# Design review: a minibinder against a bacterial acyltransferase

Target acyltransferase sequence: MNGALVMAEERIEIGSHCLISWNVGIADSDFHPLAPAQRIIDAHALAPFFKDRPPRPALRTAPVIISDNVWIGMNAIILKGVTIGENSVVAAGAVVTKSVPANVVVAGNPAVVTKQLDAS

Starting 93-residue minibinder: GPIYRKKFNGLVVDLFKDGNVITLRLVSDKPLDTSRVTVRLREQDGRLVIALYYEDDNGIVIDVEIEARKPRGRPRVRVEESDRSLTVTITFN

## The site

The starting design paired edge to edge with strands near the target's N-terminus. Binder strand 1 made backbone hydrogen bonds with target Ile12 and Ile14, while binder strand 6 did the same along the target stretch from Met1 to Ala8. Side chains from these binder strands covered a largely nonpolar target surface that included Val6, Met7, Ala8, Ile12 and Ile14. To one side, binder Arg47 and Arg69 lay near the like charge of target Arg56.

All structures and outcomes here are computed predictions, and none has been tested experimentally. Each mutant was made from, and compared with, the reference, meaning the best design up to that point.

## The strand contacts around target Ala8

The changes I3Q and I66M together made predicted affinity much lower. Binder Ile3, in strand 1, had rested against target Ala8, Glu9 and Glu10, while Ile66, in strand 6, grazed target Val6 and Ala8. The mutant could not be placed reliably on the target. Losing branched, nonpolar side chains may have mattered, but the two effects could not be separated.

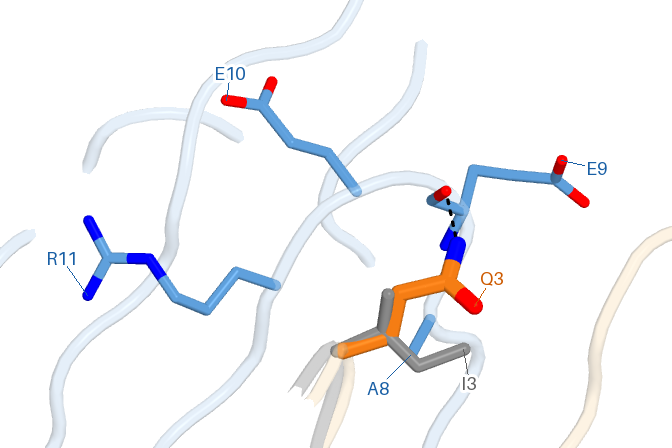
I3Q, with the old side chain in gray, the new one in orange, and target Ala8, Glu9, Glu10 and Arg11 in blue. Here and below, any dashes link polar atoms that lie close in one sampled model; the text goes by what most predictions agree on, which may be fewer bonds.

Pairing I3W with D63W also gave much lower predicted affinity. In the reference, binder Ile3 and Asp63 made backbone hydrogen bonds with target Ile12 and Met1, respectively. No dependable complex emerged for the mutant, so crowding of the paired strands by tryptophan was only a possible explanation.

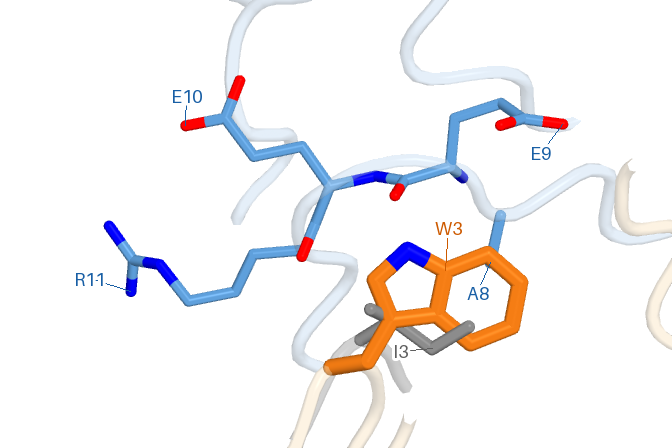
I3W laid onto the reference pose, beside target Ala8, Glu9, Glu10 and Arg11.

With I3V and K7E, predicted affinity was again far lower, and the binding geometry was uncertain. Valine shortened the side chain facing target Ala8. Glutamate reversed the charge at binder position 7, whose backbone had bonded to target Ile14, and may have suited this glutamate-rich stretch of the target poorly.

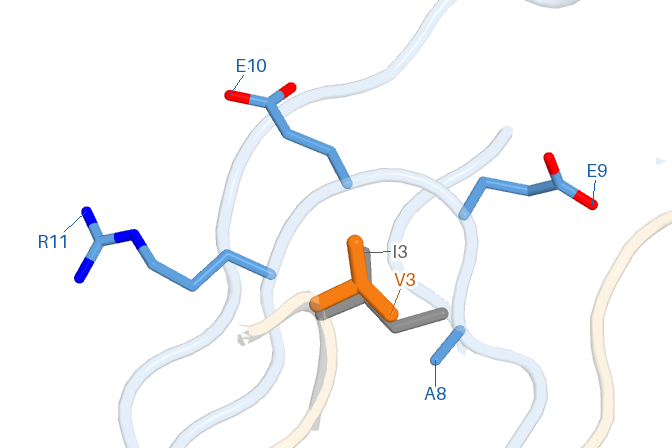
I3V superimposed on the reference pose, with target Ala8 through Arg11.

I66Q alone sharply lowered predicted affinity. Binder Ile66 had made only slight contact with target Val6 and Ala8, yet glutamine left the model without a trustworthy pose. Such light contact did not explain so large a loss; the isoleucine may instead have supported the binder's own fold.

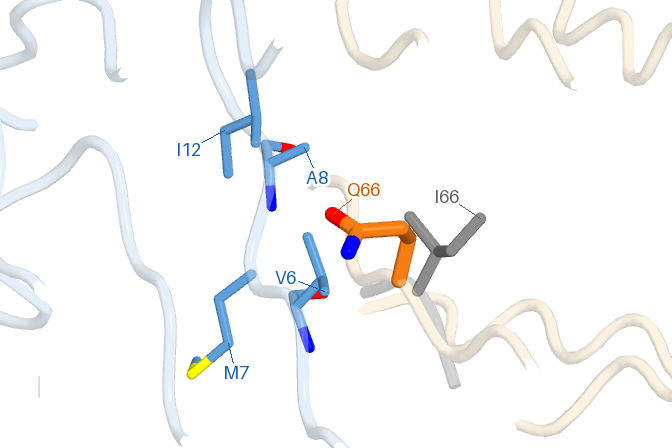
I66Q placed on the reference pose, near target Val6, Met7, Ala8 and Ile12.

## Strand 1 and the surface around target Ile14

The combination of Y4F and A68G gave higher predicted affinity and became the reference. Binder Tyr4 had lain against target Val6 and Ile12, and Phe4 reached Ile14 as well. In strand 6, Gly68 gave up alanine's faint contact with target Ala8 and Glu9, and binder Ile3 also lost touch with that glutamate. A ring without a hydroxyl plausibly suited the nonpolar patch, although neither change was tested alone.

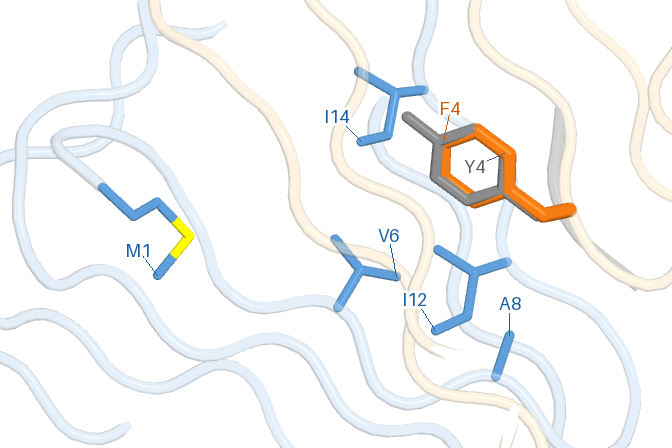
Y4F among target Met1, Val6, Ala8, Ile12 and Ile14.

Predicted affinity was much lower for F4M with N58K. A flexible chain replaced the binder ring that had spanned target Val6, Ile12 and Ile14, and no reliable pose was found. Binder Asn58 sat in a loop with no lasting target contact, which made the ring's loss the likelier, though unproven, cause.

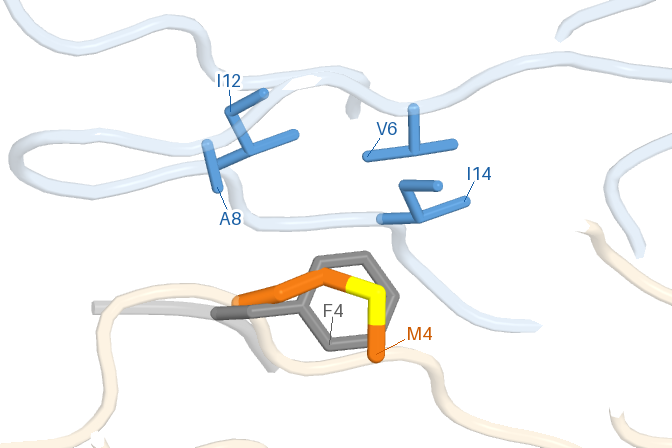
F4M facing target Val6, Ala8, Ile12 and Ile14.

A mutant carrying R5E and K6I had far lower predicted affinity. The backbone of binder Arg5 had paired with target Ile12 and Ile14, while binder Lys6 leaned on target Ile14 and hydrogen-bonded to the Gly15 backbone. The mutant's placement was too uncertain to show whether charge reversal or the new branched side chain had disturbed this arrangement.

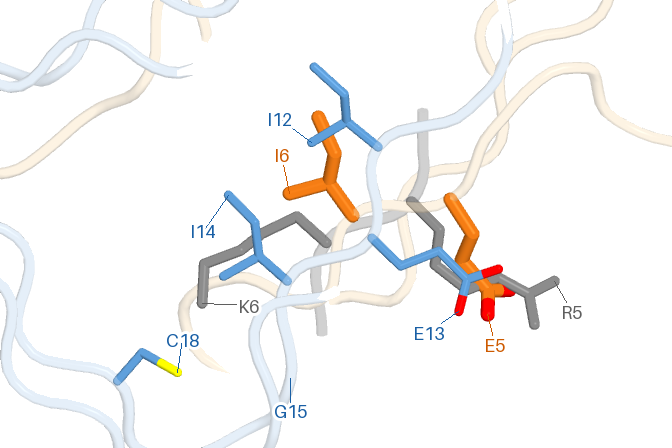
R5E and K6I laid onto the reference pose, with target Ile12, Glu13, Ile14, Gly15 and Cys18.

K7V together with V61E left predicted affinity much lower. Binder Val7 kept the backbone bond to target Ile14 but lost lysine's contact with Gly15. In strand 6, Val61 had only brushed target Met1, whereas Glu61 lay against target Met1 and Leu5 and paired with the Ala4 and Val6 backbone. The pose had shifted, so these new bonds probably reflected a different strand alignment.

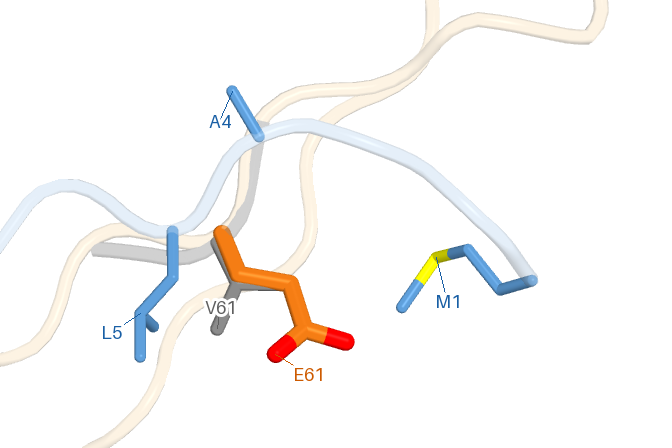
V61E beside target Met1, Ala4 and Leu5.

For F4L and N58E, modelled affinity was lower. Binder Leu4 retained contact with target Ile12 but not Val6 or Ile14. The binder moved, with its Glu58 skimming target Met1 and its Glu65 meeting target Arg56. As with methionine, the result suggested that a nonpolar chain could not fully replace the ring, though position 58 changed in both mutants.

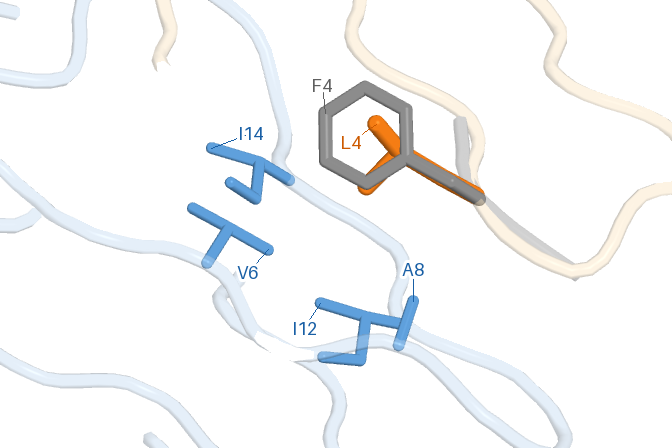
F4L opposite target Val6, Ala8, Ile12 and Ile14.

## The target's N-terminus and the Arg56 flank

Making D63F and V64A in strand 6 lowered predicted affinity. Neither original residue held a steady target contact in this reference. Binder Phe63 made a backbone bond to target Met1, Ala64 lightly touched target Met1 and Ala4, and binder Ile3 and Arg69 gained contact with target Glu9. These added contacts did not account for the decline.

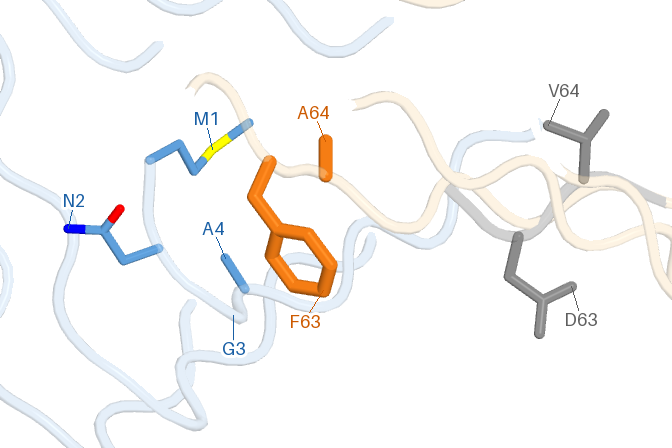
D63F and V64A near target Met1 through Ala4, with the old binder laid onto the new pose.

The single change R47Y produced higher predicted affinity and was carried forward. In strand 5, binder Arg47 had formed a salt bridge with target Glu9 but sat close to the positive target Arg56. Tyr47 settled against target Met7 and Arg56 and hydrogen-bonded to the latter. Elsewhere, binder Val64 gained contact with target Met1, and binder Arg69 with target Glu9. Replacing repulsion with a ring that could both pack and hydrogen-bond apparently outweighed the lost salt bridge.

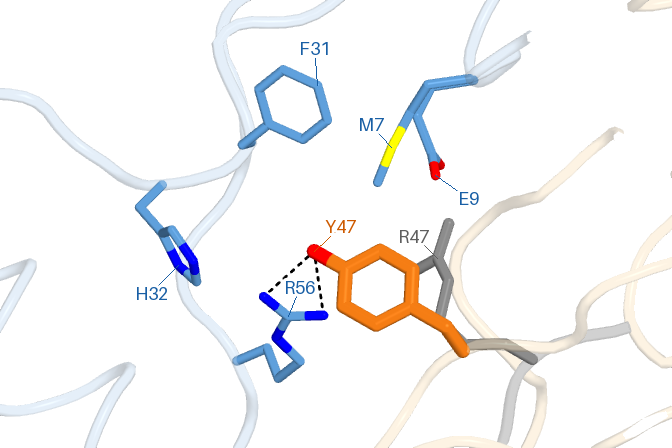
R47Y with target Met7, Glu9, Phe31, His32 and Arg56.

## Along the paired strand edges

F4H combined with G68E resulted in much lower predicted affinity, and the complex could not be modelled with confidence. Histidine put a more polar ring where binder Phe4 had covered target Val6, Ile12 and Ile14. Glutamate added bulk and negative charge where binder Gly68 now just reached target Ala8 and Glu9. Either could have been responsible.

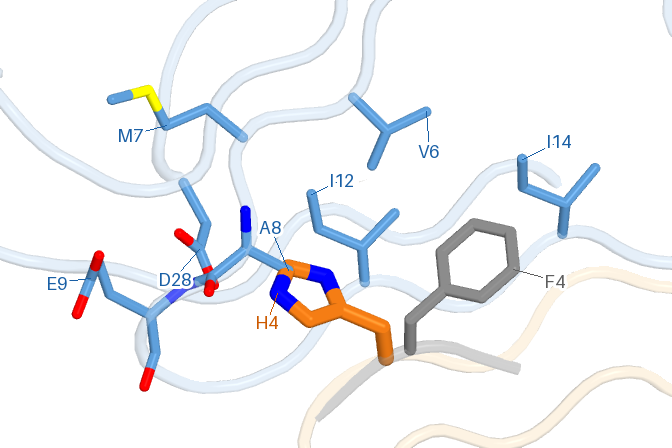
F4H overlaid on the reference pose, with target residues including Val6, Ala8, Ile12 and Ile14.

On its own, K6L left predicted affinity essentially unchanged, and the reference stayed as it was. Binder Leu6 preserved lysine's contacts with target Met1 and Ile14 while losing the hydrogen bond to the Gly15 backbone. This suggested that a hydrocarbon side chain was sufficient here.

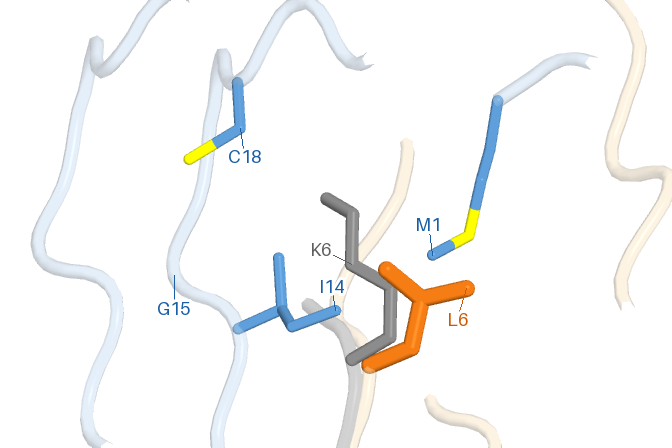
K6L next to target Met1, Ile14, Gly15 and Cys18.

Predicted affinity came out lower with K7H and V64L. Binder His7 kept the backbone bond to target Ile14, added a hydrogen bond to Glu13 and touched Gly15. Binder Leu64, however, exchanged valine's contacts with target Met1, Ala4 and Val6 for a glancing one with Ala8. In the shifted pose, binder Tyr47 lost target Arg56, binder Asp63 lost its bond to target Met1, and binder Arg5 approached the like-charged target Arg11. These costs seemed to exceed the local gains.

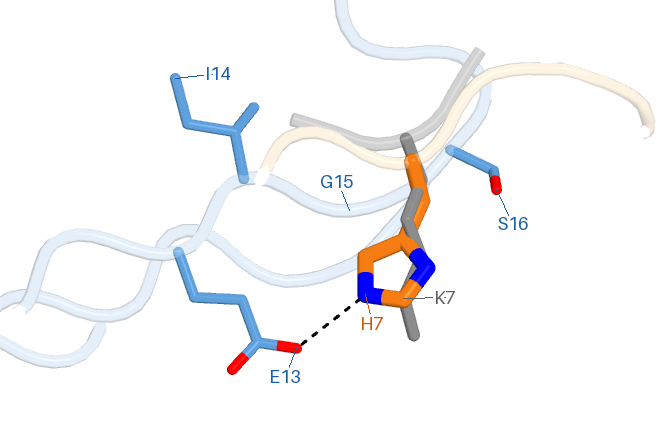
K7H alongside target Glu13, Ile14, Gly15 and Ser16.

D63M by itself made predicted affinity much lower. Binder Asp63 had formed backbone hydrogen bonds with target Met1, Gly3 and Ala4, whereas Met63 merely grazed target Asn2, Gly3 and Ala4. A new bond from binder Arg69 to the target Arg56 backbone did not compensate. Although the lost bonds belonged to the main chain, the small, charged aspartate may have helped position it.

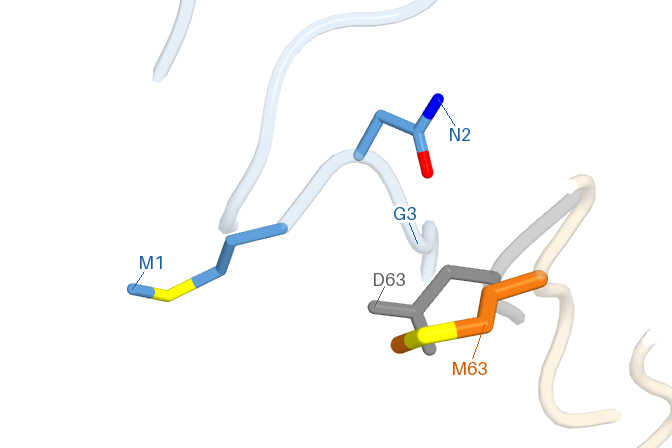
D63M near target Met1, Asn2 and Gly3.

The N9E and E67P mutant had lower predicted affinity. Binder Glu67 had paired with the backbone of target Val6 and Ala8 and rested on Met7; Pro67 made no persistent contact. The binder slid, so that its Asp63 paired with target Val6 and Ala8 instead and its Tyr47 left target Arg56. Binder loop position 9, previously out of contact, just reached target His17. Proline lacks the amide hydrogen used in strand pairing, a likely reason for the slip.

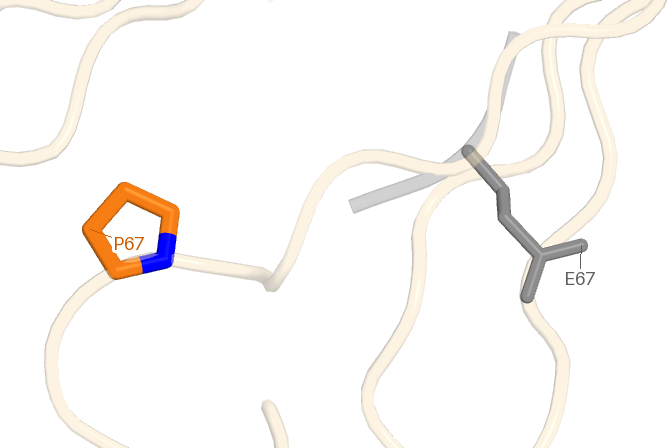
E67P, with the old binder laid onto the new pose and no target residue near enough to draw.

## The rim of the interface

When K6L was joined by I60D, predicted affinity was higher, and both changes entered the reference. Binder Leu6 again kept contact with target Met1 and Ile14 without the bond to Gly15. In strand 6, Ile60 had brushed target Asn2, while Asp60 had no consistent target contact. Since K6L alone had been neutral, the gain presumably came from I60D or from the combination, but the contacts did not show how.

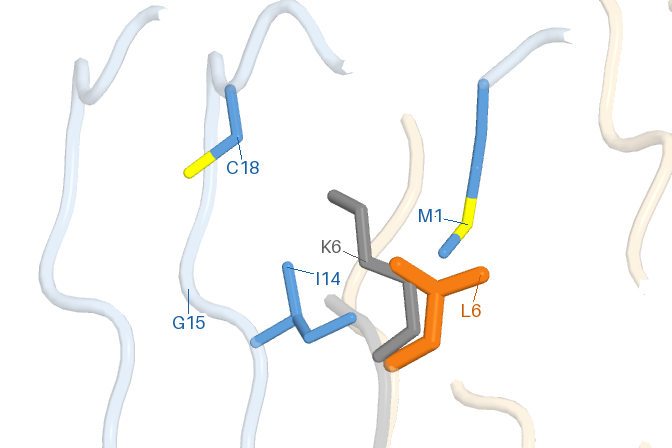
K6L with target Met1, Ile14, Gly15 and Cys18 around it.

K17L with I62M gave far lower predicted affinity. In strand 2, Leu17 lost lysine's marginal contact with target Glu9, while binder position 62 stayed only loosely in touch with target Met1. Binder Glu67 gained contact with target Leu5, but binder Tyr47 lost a hydrogen bond to the target Phe31 backbone, binder Val64 lost target Ala4, and binder Arg69 lost its backbone bond to target Glu9. The effect therefore appeared largely indirect.

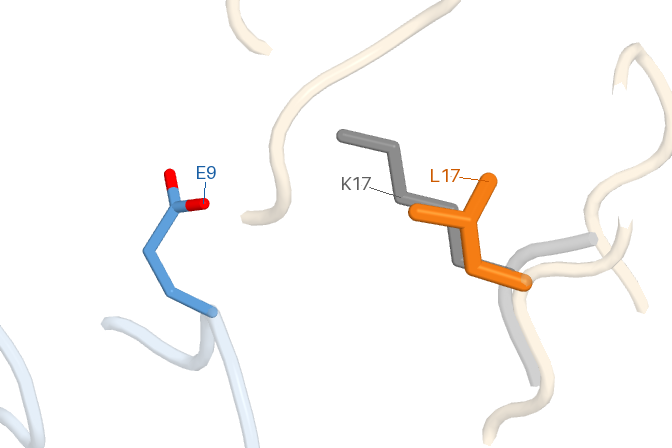
K17L and target Glu9.

Introducing K7V and Y47F lowered predicted affinity. Binder Val7 maintained the backbone bond to target Ile14. Binder Phe47 still lay against target Met7 and Arg56 but lacked tyrosine's hydrogen bonds to that arginine and the target Phe31 backbone. This pointed to the hydroxyl, although K7V, also present in an earlier mutant of lower predicted affinity, may have contributed.

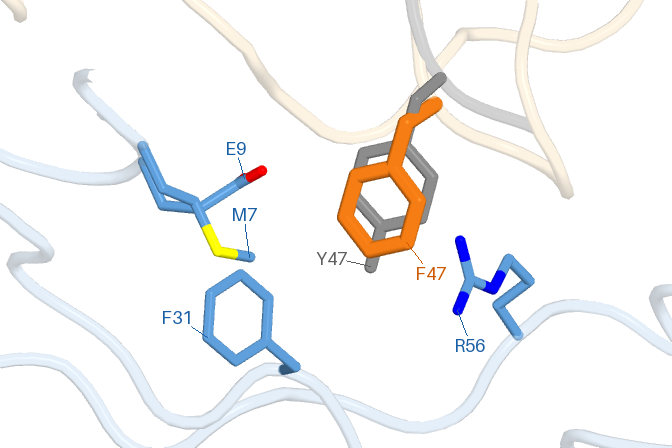
Y47F among target Met7, Glu9, Phe31 and Arg56.

## The interface as a whole

The best design was the mutant that added K6L and I60D to the retained Y4F, A68G and R47Y. Its predicted affinity was much higher than that of the starting design, and its interface was modelled with confidence.

Final sequence: GPIFRLKFNGLVVDLFKDGNVITLRLVSDKPLDTSRVTVRLREQDGYLVIALYYEDDNGDVIDVEIEGRKPRGRPRVRVEESDRSLTVTITFN

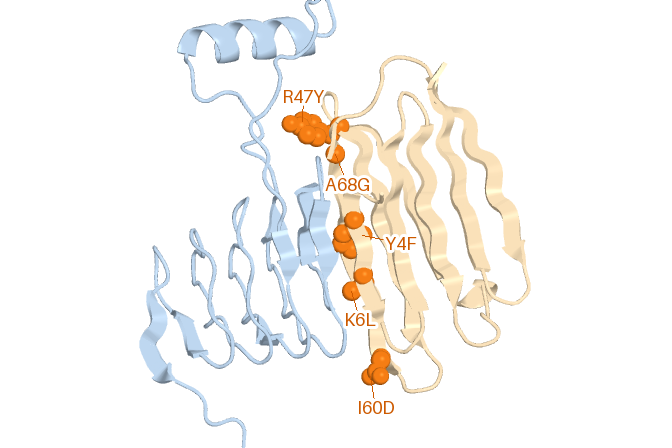
The whole final complex, with the target in pale blue, the binder in pale orange and side chains that differ from the start as orange spheres.

The predictions favored a binder that paired with the target along both strand edges. Binder Ile3, Arg5 and Lys7 bonded to the backbone of target Ile12 and Ile14, while binder Val61, Asp63, Glu65 and Glu67 followed the target backbone from Met1 to Ala8. On the flank, binder Arg69 and Arg72 reached the target loop between Arg53 and Leu59.

Over target Met1, Val6, Ile12 and Ile14, the favored binder side chains were nonpolar: phenylalanine at position 4, leucine or the hydrocarbon stem of lysine at 6, and valine at 64. Beside target Arg56, the predictions preferred tyrosine at binder position 47, offering a neutral ring and a hydroxyl. Single changes supported binder Tyr47, Asp63 and Ile66 most directly, whereas the evidence for Ile3, Phe4, Lys7, Asp60, Val64 and Gly68 came from paired changes.

The predictions argued against bulky nonpolar residues at binder position 63, glutamine at 66 and arginine at 47. With less certainty, they also disfavored proline at 67, replacement of Ile3 or Lys7, and methionine, leucine or histidine at position 4. Every mutant reported to shift the pose had lower predicted affinity despite its new contacts, so the predictions favored improving side-chain fit while keeping the strands in their existing alignment.